Variants of a minibinder against a DUF3168 domain-containing protein

Target, a DUF3168 domain-containing protein from Gammaproteobacteria: MIEENFIRFLSSAFPSVPVYSFFIPEDAPSPAFCIENAGYGVAVARYNNKNVSNRTIKLTVSSKNVSDIYNDLDLRKYIENTNTVGELTVLGMKINTFSDNFVPELKIYERTYNVSVKLTETQTNLGD

Starting minibinder, 80 residues: SPERRELKEAMRALYDAARRAREGEAVSQEEILRLARRLHRAMRRLGSDPGWVFEENLRDNGALDEVVRIYRRAREEVER

Backbone model:
Amino acid sequence: MIEENFIRFLSSAFPSVPVYSFFIPEDAPSPAFCIENAGYGVAVARYNNKNVSNRTIKLTVSSKNVSDIYNDLDLRKYIENTNTVGELTVLGMKINTFSDNFVPELKIYERTYNVSVKLTETQTNLGD
Amino acid sequence: SPERRELKEAMRALYDAARRAREGEAVSQEEILRLARRLHRAMRRLGSDPGWVFEENLRDNGALDEVVRIYRRAREEVER
């Protein structure tokens, strides 16, 4: 599963930062990651009779310290410079866009990235 | 999707119960087990998370060892 492998990837790259699924509980540490499959399905292209699929991952960085949000250069470097995501070999990953949010009740800063992951069809157990 | 909504609700319910137990409320082992079973069935239905990620997340949030053990037992039960 791409979500599980992306969690493994982040945990390996940032071992001191917890990685949550689907949402971050109110008492989570800072910083924390949260990932969710965006649920938009897979765009299909063909190269040499092989399907190429894109999966979209919603990656949120949450922290009480705004510097954890705005100093994102290393995160981008890790995502855009690898062909390995956990146990998977992928064609590549790209940050498409991001948005920032502030949760005033908790004084928590959030940045949510849209990450695309390009896969081949021969990795069918990755599509879920 | 309804499956994703149920998964999120099951996660929230177990996080809340684990937090209440950590904060000294009387939360029965039976309630924790029921919530953990609900969560593992939701994971299985969606074909997602094999359960070890959420176990780590409970630990990251400071869940009592008893809660983590019940969660793990429920996972093994549902995966049979």
């Amino acid at each position: 599963m791409i979500e599980e492998n992306f969690i493994r990837f982040l945990s390996s790259a940032f071992p001191s930062v917890p990685v949550y699924s689907f949402f971050i509980p109110e008492d989570a540490p800072s910083p924390a990651f949260c990932i969710e499959n965006a649920g938009y399905g897979v765009a299909v292209a063909r190269y040499n009779n092989k399907n190429v699929s894109n999966r979209t991952i919603k990656l949120t960085v949450s922290s009480k310290n705004v510097s954890d949000i705005y100093n994102d250069l290393d995160l981008r470097k890790y995502i855009e410079n690898t062909n390995t995501v956990g146990e998977l070999t992928v064609l590549g990953m790209k940050i498409n866009t991001f948005s920032d949010n502030f949760v005033p009740e908790l004084k928590i800063y959030e940045r949510t990235y849209n990450v695309s992951v390009k896969l081949t069809e021969t990795q069918t157990n990755l599509g879920d | 999707s309804p499956e994703r909504r149920e998964l999120k609700e099951a996660m929230r319910a177990l996080y809340d119960a684990a937090r209440r137990a950590r904060e000294g409320e009387a939360v029965s082992q039976e309630e924790i087990l029921r919530l953990a079973r609900r969560l593992h069935r939701a994971m299985r239905r969606l074909g997602s998370d094999p359960g070890w990620v959420f176990e780590e997340n409970l630990r990251d949030n400071g869940a009592l060892d008893e809660v983590v053990r019940i969660y793990r037992r429920a996972r093994e039960e549902v995966e049979r």

The site centred on the target's Tyr20, Phe22, Phe23 and Pro25, a largely nonpolar stretch covered by binder helix 1. Helix 3 lay against target Glu4, Ile7, Arg8 and Pro18 through Tyr20, while target Asp27 and Glu36 formed salt bridges with helix 1. All structures and binding effects described here were computed, and would have to be confirmed by experiment. Each round mutated the parent, meaning the best design up to that point.

Round 1. The Pro50 to Leu variant was built from the starting design and was predicted to be much the stronger binder. In this binder loop, proline had only grazed target Glu4, whereas leucine packed against both Glu4 and Phe22. Binder Arg4 and Asn61 also gained contacts with target Phe22 and Asp27, respectively. The longer aliphatic side chain probably filled space that proline had left open. Leu50 was carried forward.

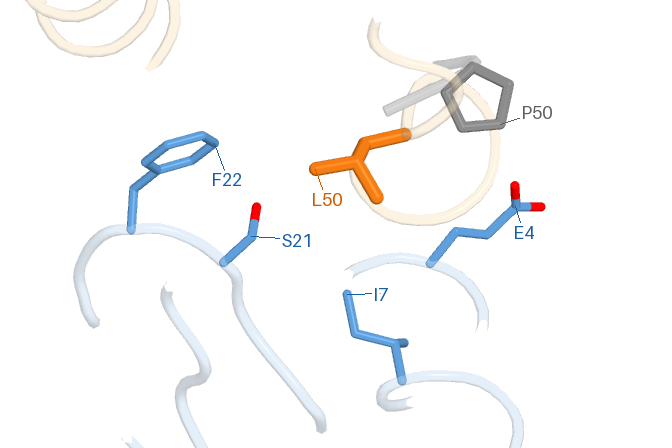
Pro50 to Leu, with the old side chain in gray, the new one in orange, and target Glu4, Ile7, Ser21 and Phe22 in blue. Each close-up shows one of several predicted models, with close polar atoms joined by dashes; the text follows the consensus of the predictions, so the two can differ.

Round 2. Variant Arg4 to Tyr behaved as a compromised binder in the predictions. From helix 1, arginine had rested against target Phe22 and formed a salt bridge with Glu36. Tyrosine, which cannot pair charges with an acid, kept no lasting contact. Added packing between binder Lys8 and target Phe23 apparently did not compensate, and the parent was retained.

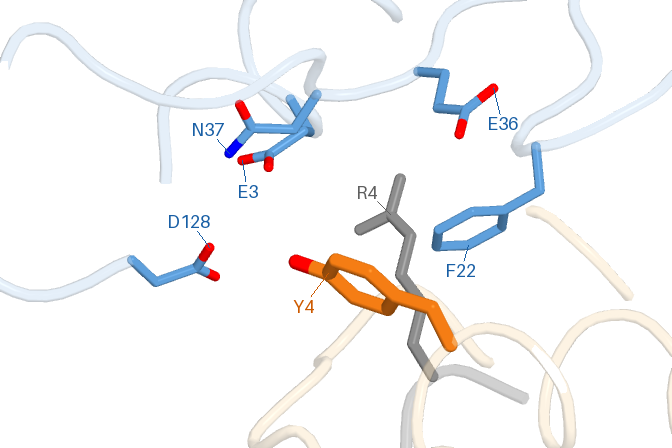
Arg4 to Tyr, shown with target Glu3, Phe22, Glu36 and Asn37.

Round 3. Relative to the parent, Arg4 to Asp greatly weakened the predicted association with the target. The variant could not be placed reliably, so its contacts were unknown. A negative charge in place of the partner of target Glu36 would be expected to turn attraction into repulsion, which may be why aspartate cost more than tyrosine. Arg4 stayed.

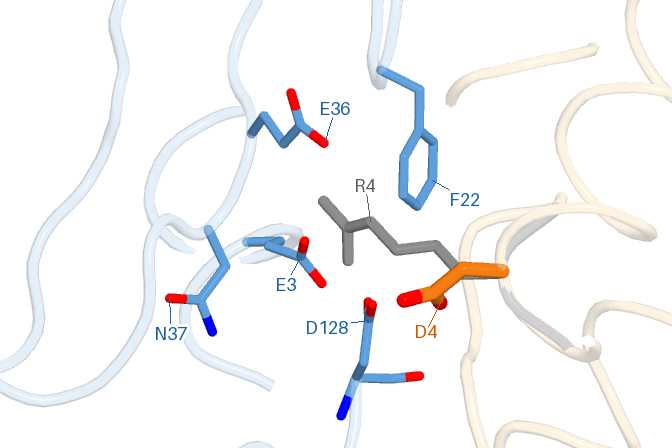
Arg4 to Asp, laid onto the parent's pose, with target Glu3, Phe22, Glu36 and Asn37.

Round 4. The Asp60 to Leu variant, built from the same parent, was computed to be by far the weaker binder. Aspartate, in helix 3, had lain against target Pro18, and with leucine no dependable complex emerged. Leucine would ordinarily suit a proline ring, so that contact did not explain the loss. The mutation was dropped.

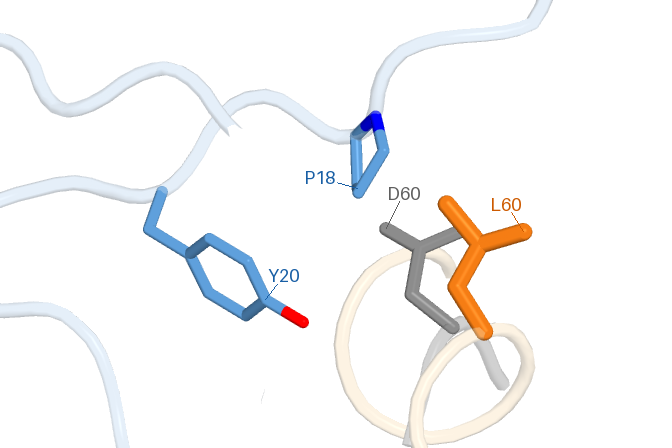
Asp60 to Leu, shown with target Pro18 and Tyr20.

Round 5. Variant Arg12 to Leu was modelled as a severely compromised binder. This helix 1 arginine had packed against target Phe23, and the variant had no well-defined position on the target. Arginine can lay its long chain and flat, charged tip against an aromatic ring, an arrangement that a shorter, branched side chain may have been unable to copy. The parent stood.

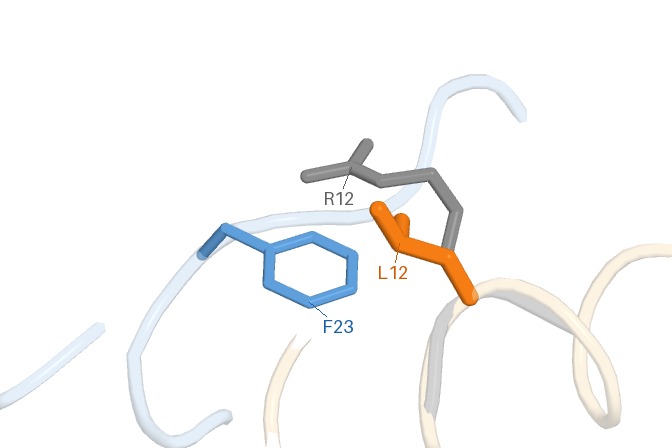
Arg12 to Leu, laid onto the parent's pose, with target Phe23.

Round 6. Relative to the parent, Asn57 to Met sharply weakened the computed association. From helix 3, asparagine had hydrogen-bonded to the backbone of target Val19 and touched Tyr20. The variant's binding mode was uncertain, but methionine has no amide to make that bond and might have left a target backbone group covered without a partner. Asn57 was kept.

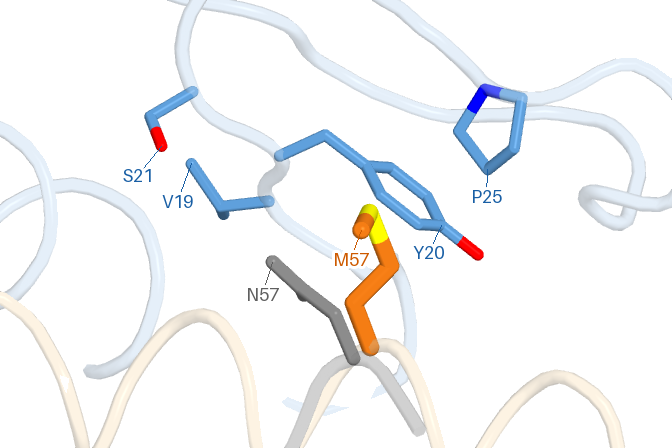
Asn57 to Met, laid onto the parent's pose, with target Val19, Tyr20, Ser21 and Pro25.

Round 7. The Trp52 to Asp variant was built from the parent and was predicted to be the stronger binder. Tryptophan, in helix 3, had hydrogen-bonded to target Glu4 and packed against Glu4 and Arg8, yet aspartate made no persistent contact. Elsewhere, binder Ser48 gained a hydrogen bond to target Glu4, binder Lys8 reached target Phe23, and binder Arg4 exchanged its contact with target Phe22 for a salt bridge to Glu3. The benefit may therefore have been indirect, with removal of the bulky ring letting the interface resettle. Asp52 joined Leu50 in the new parent.

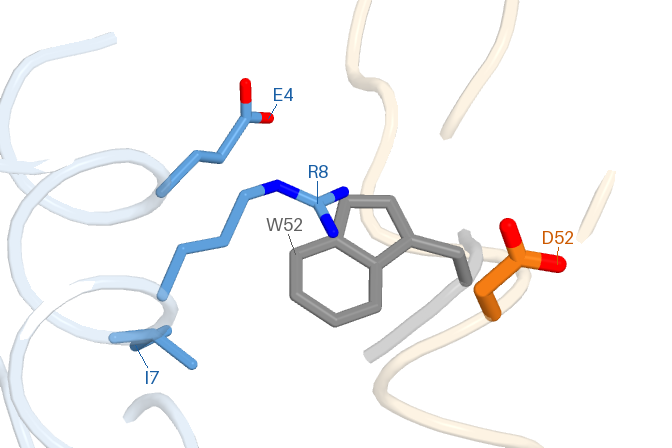
Trp52 to Asp, shown with target Glu4, Ile7 and Arg8.

Round 8. Variant Ser48 to Asp behaved as a much poorer binder in the calculations. The loop serine's hydrogen bond to target Glu4 gave way to one with the backbone of target Met1, and the new carboxylate sat close to target Glu3. Binder Asp49 also lost its backbone hydrogen bond to target Glu4 and its salt bridge with Arg8. Repulsion from this acidic patch plausibly disturbed the loop. Ser48 remained.

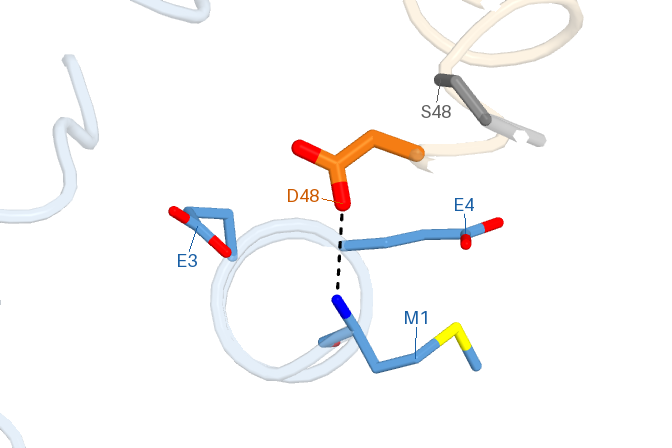
Ser48 to Asp, shown with target Met1, Glu3 and Glu4.

Round 9. Relative to the parent, Asn61 to Trp weakened the modelled association. This helix 3 asparagine had hydrogen-bonded to target Tyr20 and Asp27, whereas tryptophan leaned on Pro25 and bonded to the backbone of Glu26. Contacts appeared elsewhere, including a salt bridge from binder Asp52 to target Arg8, but binder Arg19, Val53 and Asp60 parted from target Asp27, Ile7 and Pro18, respectively. The large ring seemed to shift an interface better served by a small amide, and it was not adopted.

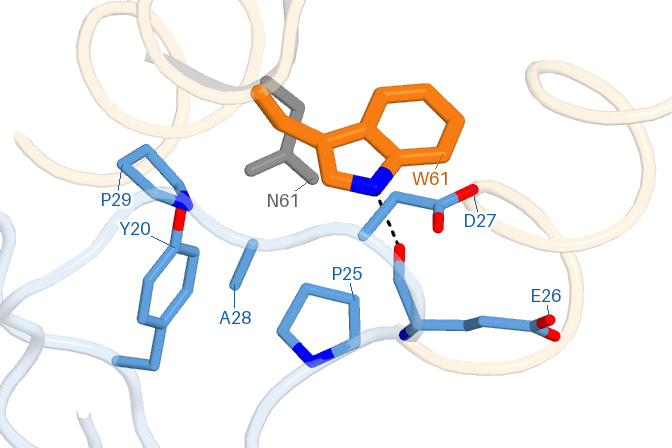
Asn61 to Trp, shown with target Tyr20, Pro25, Glu26 and Asp27.

Round 10. The Arg12 to Ser variant, made from the parent, was predicted to be much the weaker binder. The packing against target Phe23 disappeared, and serine found no stable partner. Together with the leucine result, this suggested that neither nonpolar bulk nor a small polar group could replace arginine's reach or charge. Arg12 was again retained.

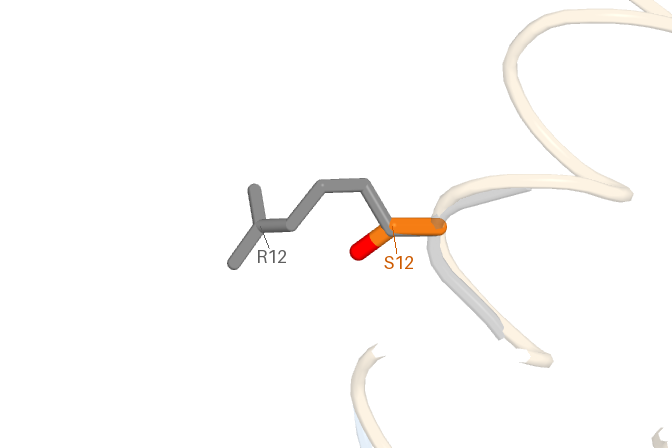
Arg12 to Ser, with the parent laid onto the variant's pose and no target residue near enough to be drawn.

Round 11. Variant Leu50 to Tyr behaved as a compromised binder in the models. Leucine had packed against target Glu4 in this parent, while tyrosine lay against Ser21 and Phe22, and binder Lys8 lost touch with target Phe23. The ring did find partners, but its size and rigidity may have suited the space less well. Leu50 stayed.

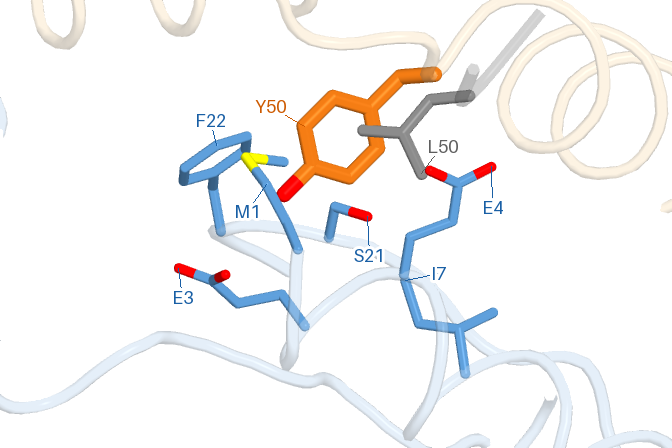
Leu50 to Tyr, shown with target Glu4, Ile7, Ser21 and Phe22.

Round 12. Relative to the parent, Arg22 to His greatly weakened the predicted association. Arginine had extended from helix 1 to form a salt bridge with target Asp27, and no trustworthy placement was obtained for the variant. Histidine is shorter and mostly uncharged at neutral pH, so it probably could not sustain that pairing. The parent was unchanged.

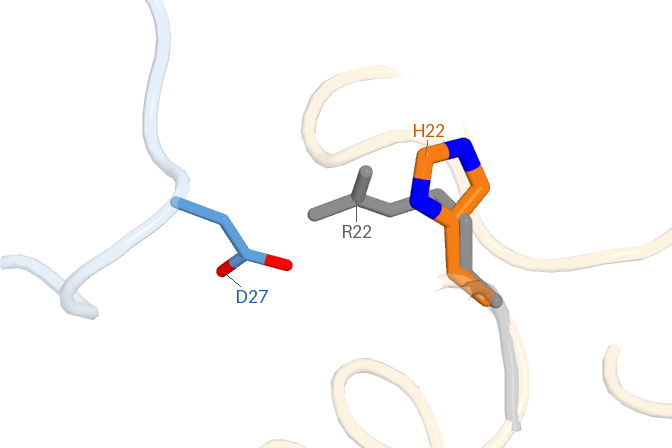
Arg22 to His, laid onto the parent's pose, with target Asp27.

Round 13. The Asp60 to Arg variant was built from the parent and was computed to be the stronger binder. Arginine kept the contact with target Pro18, added packing against Ser16, and hydrogen-bonded to the backbone of Pro15 and Ser16. A long hydrogen-bond donor can reach loop carbonyls in a way that neither aspartate nor leucine can, which likely contributed. Binder Met11 and Leu50 also met target Ser21 and Ile7, respectively, binder Asp52 paired with target Arg8, and the like charges of binder Asp49 and target Glu4 were no longer close. Arg60 was carried forward.

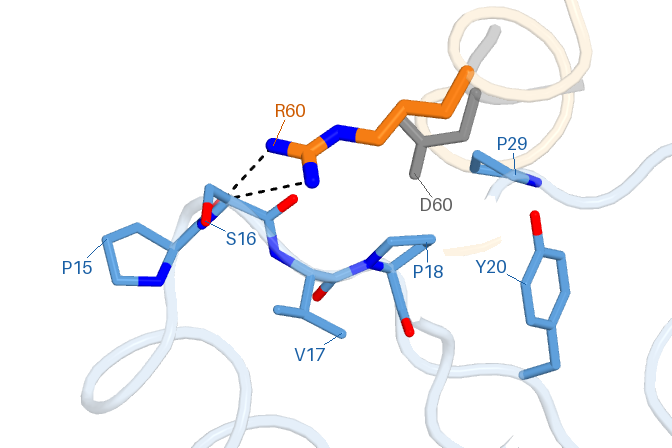
Asp60 to Arg, shown with target Pro15, Ser16, Val17 and Pro18.

Round 14. Variant Tyr15 to Arg was predicted to be a severely compromised binder. From helix 1, tyrosine had nestled among target Tyr20, Phe23 and Pro25, and without it the geometry of the complex was unresolved. A flexible, charged chain was presumably a poor substitute for a broad aromatic face in this cluster of rings. Tyr15 was kept.

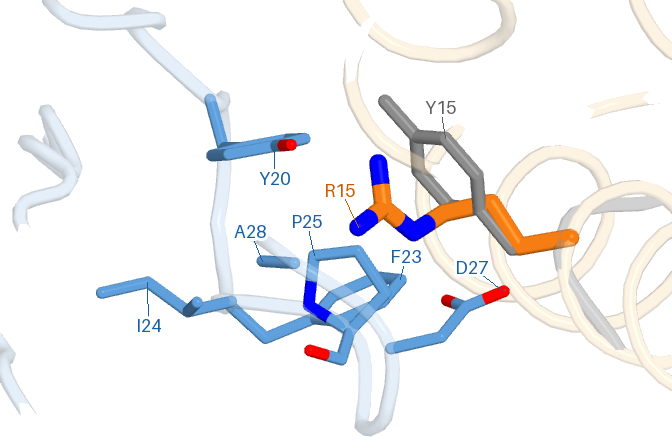
Tyr15 to Arg, laid onto the parent's pose, with target Tyr20, Phe23, Pro25 and Asp27.

Round 15. Relative to the parent, Leu50 to Asp weakened the computed association by a wide margin. Leucine had contacted target Glu4 and Ile7, but aspartate retained only Glu4, bringing two negative charges together. Target Arg8 also lost its hydrogen bond to the backbone of binder Asp49 and its salt bridge with binder Asp52. Repulsion and lost nonpolar packing probably both played a part, and the mutation was discarded.

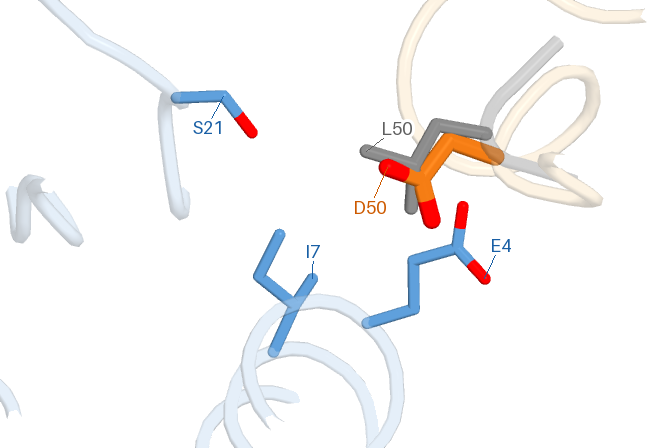
Leu50 to Asp, shown with target Glu4, Ile7 and Ser21.

Round 16. The Tyr15 to Leu variant, built from the parent, was modelled as by far the weaker binder. No reliable complex showed what became of the packing against target Tyr20, Phe23 and Pro25. Since leucine and arginine both fared badly, the position appeared to depend on the size and flat shape of the ring, beyond nonpolar character alone. Tyr15 remained.

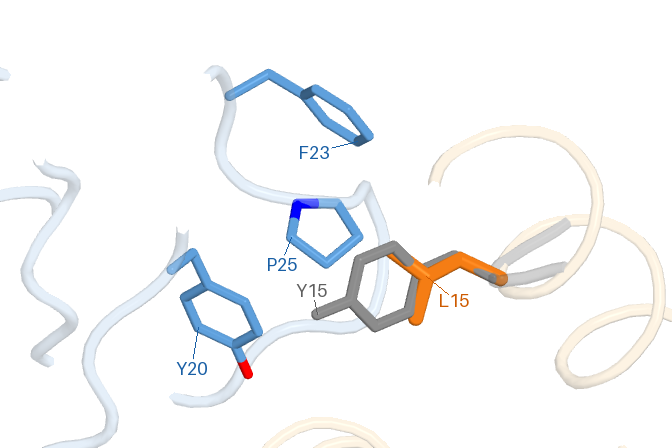
Tyr15 to Leu, laid onto the parent's pose, with target Tyr20, Phe23 and Pro25.

The best design overall came from round 13 and combined Pro50 to Leu, Trp52 to Asp and Asp60 to Arg. It was predicted to bind far better than the starting design, and its interface was modelled with confidence.

Final sequence: SPERRELKEAMRALYDAARRAREGEAVSQEEILRLARRLHRAMRRLGSDLGDVFEENLRRNGALDEVVRIYRRAREEVER

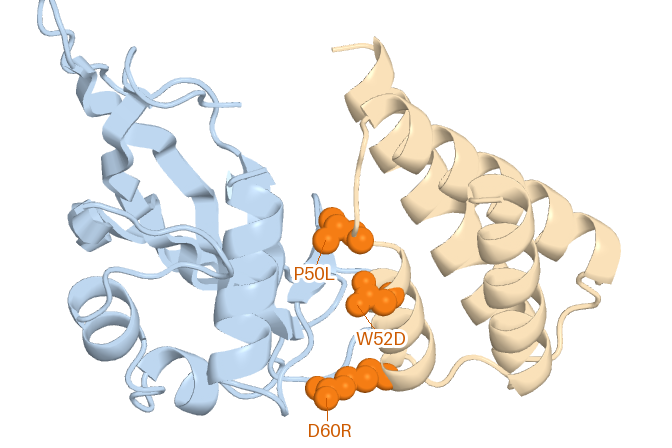
The final complex, with the target in pale blue, the binder in pale orange, and side chains that differ from the start as orange spheres.

Against this target, the predictions favored covering the central ring cluster with an aromatic residue at binder position 15 and arginine at 12, alongside Leu7, Lys8 and Met11, which were not varied. They favored arginines at binder positions 4 and 22, facing target Glu3 or Glu36 on one side and Asp27 on the other. Along helix 3, they preferred small amides at 57 and 61 for the target's Val19 backbone and Tyr20, a long hydrogen-bond donor at 60, and aspartate over tryptophan at 52. In the binder loop, serine at 48 and a medium-sized aliphatic residue at 50 did best. The predictions disfavored acids at 4, 48 or 50, near the target's glutamates, large aromatics at 4, 50 or 61, and nonpolar replacements at 12, 57 or 60.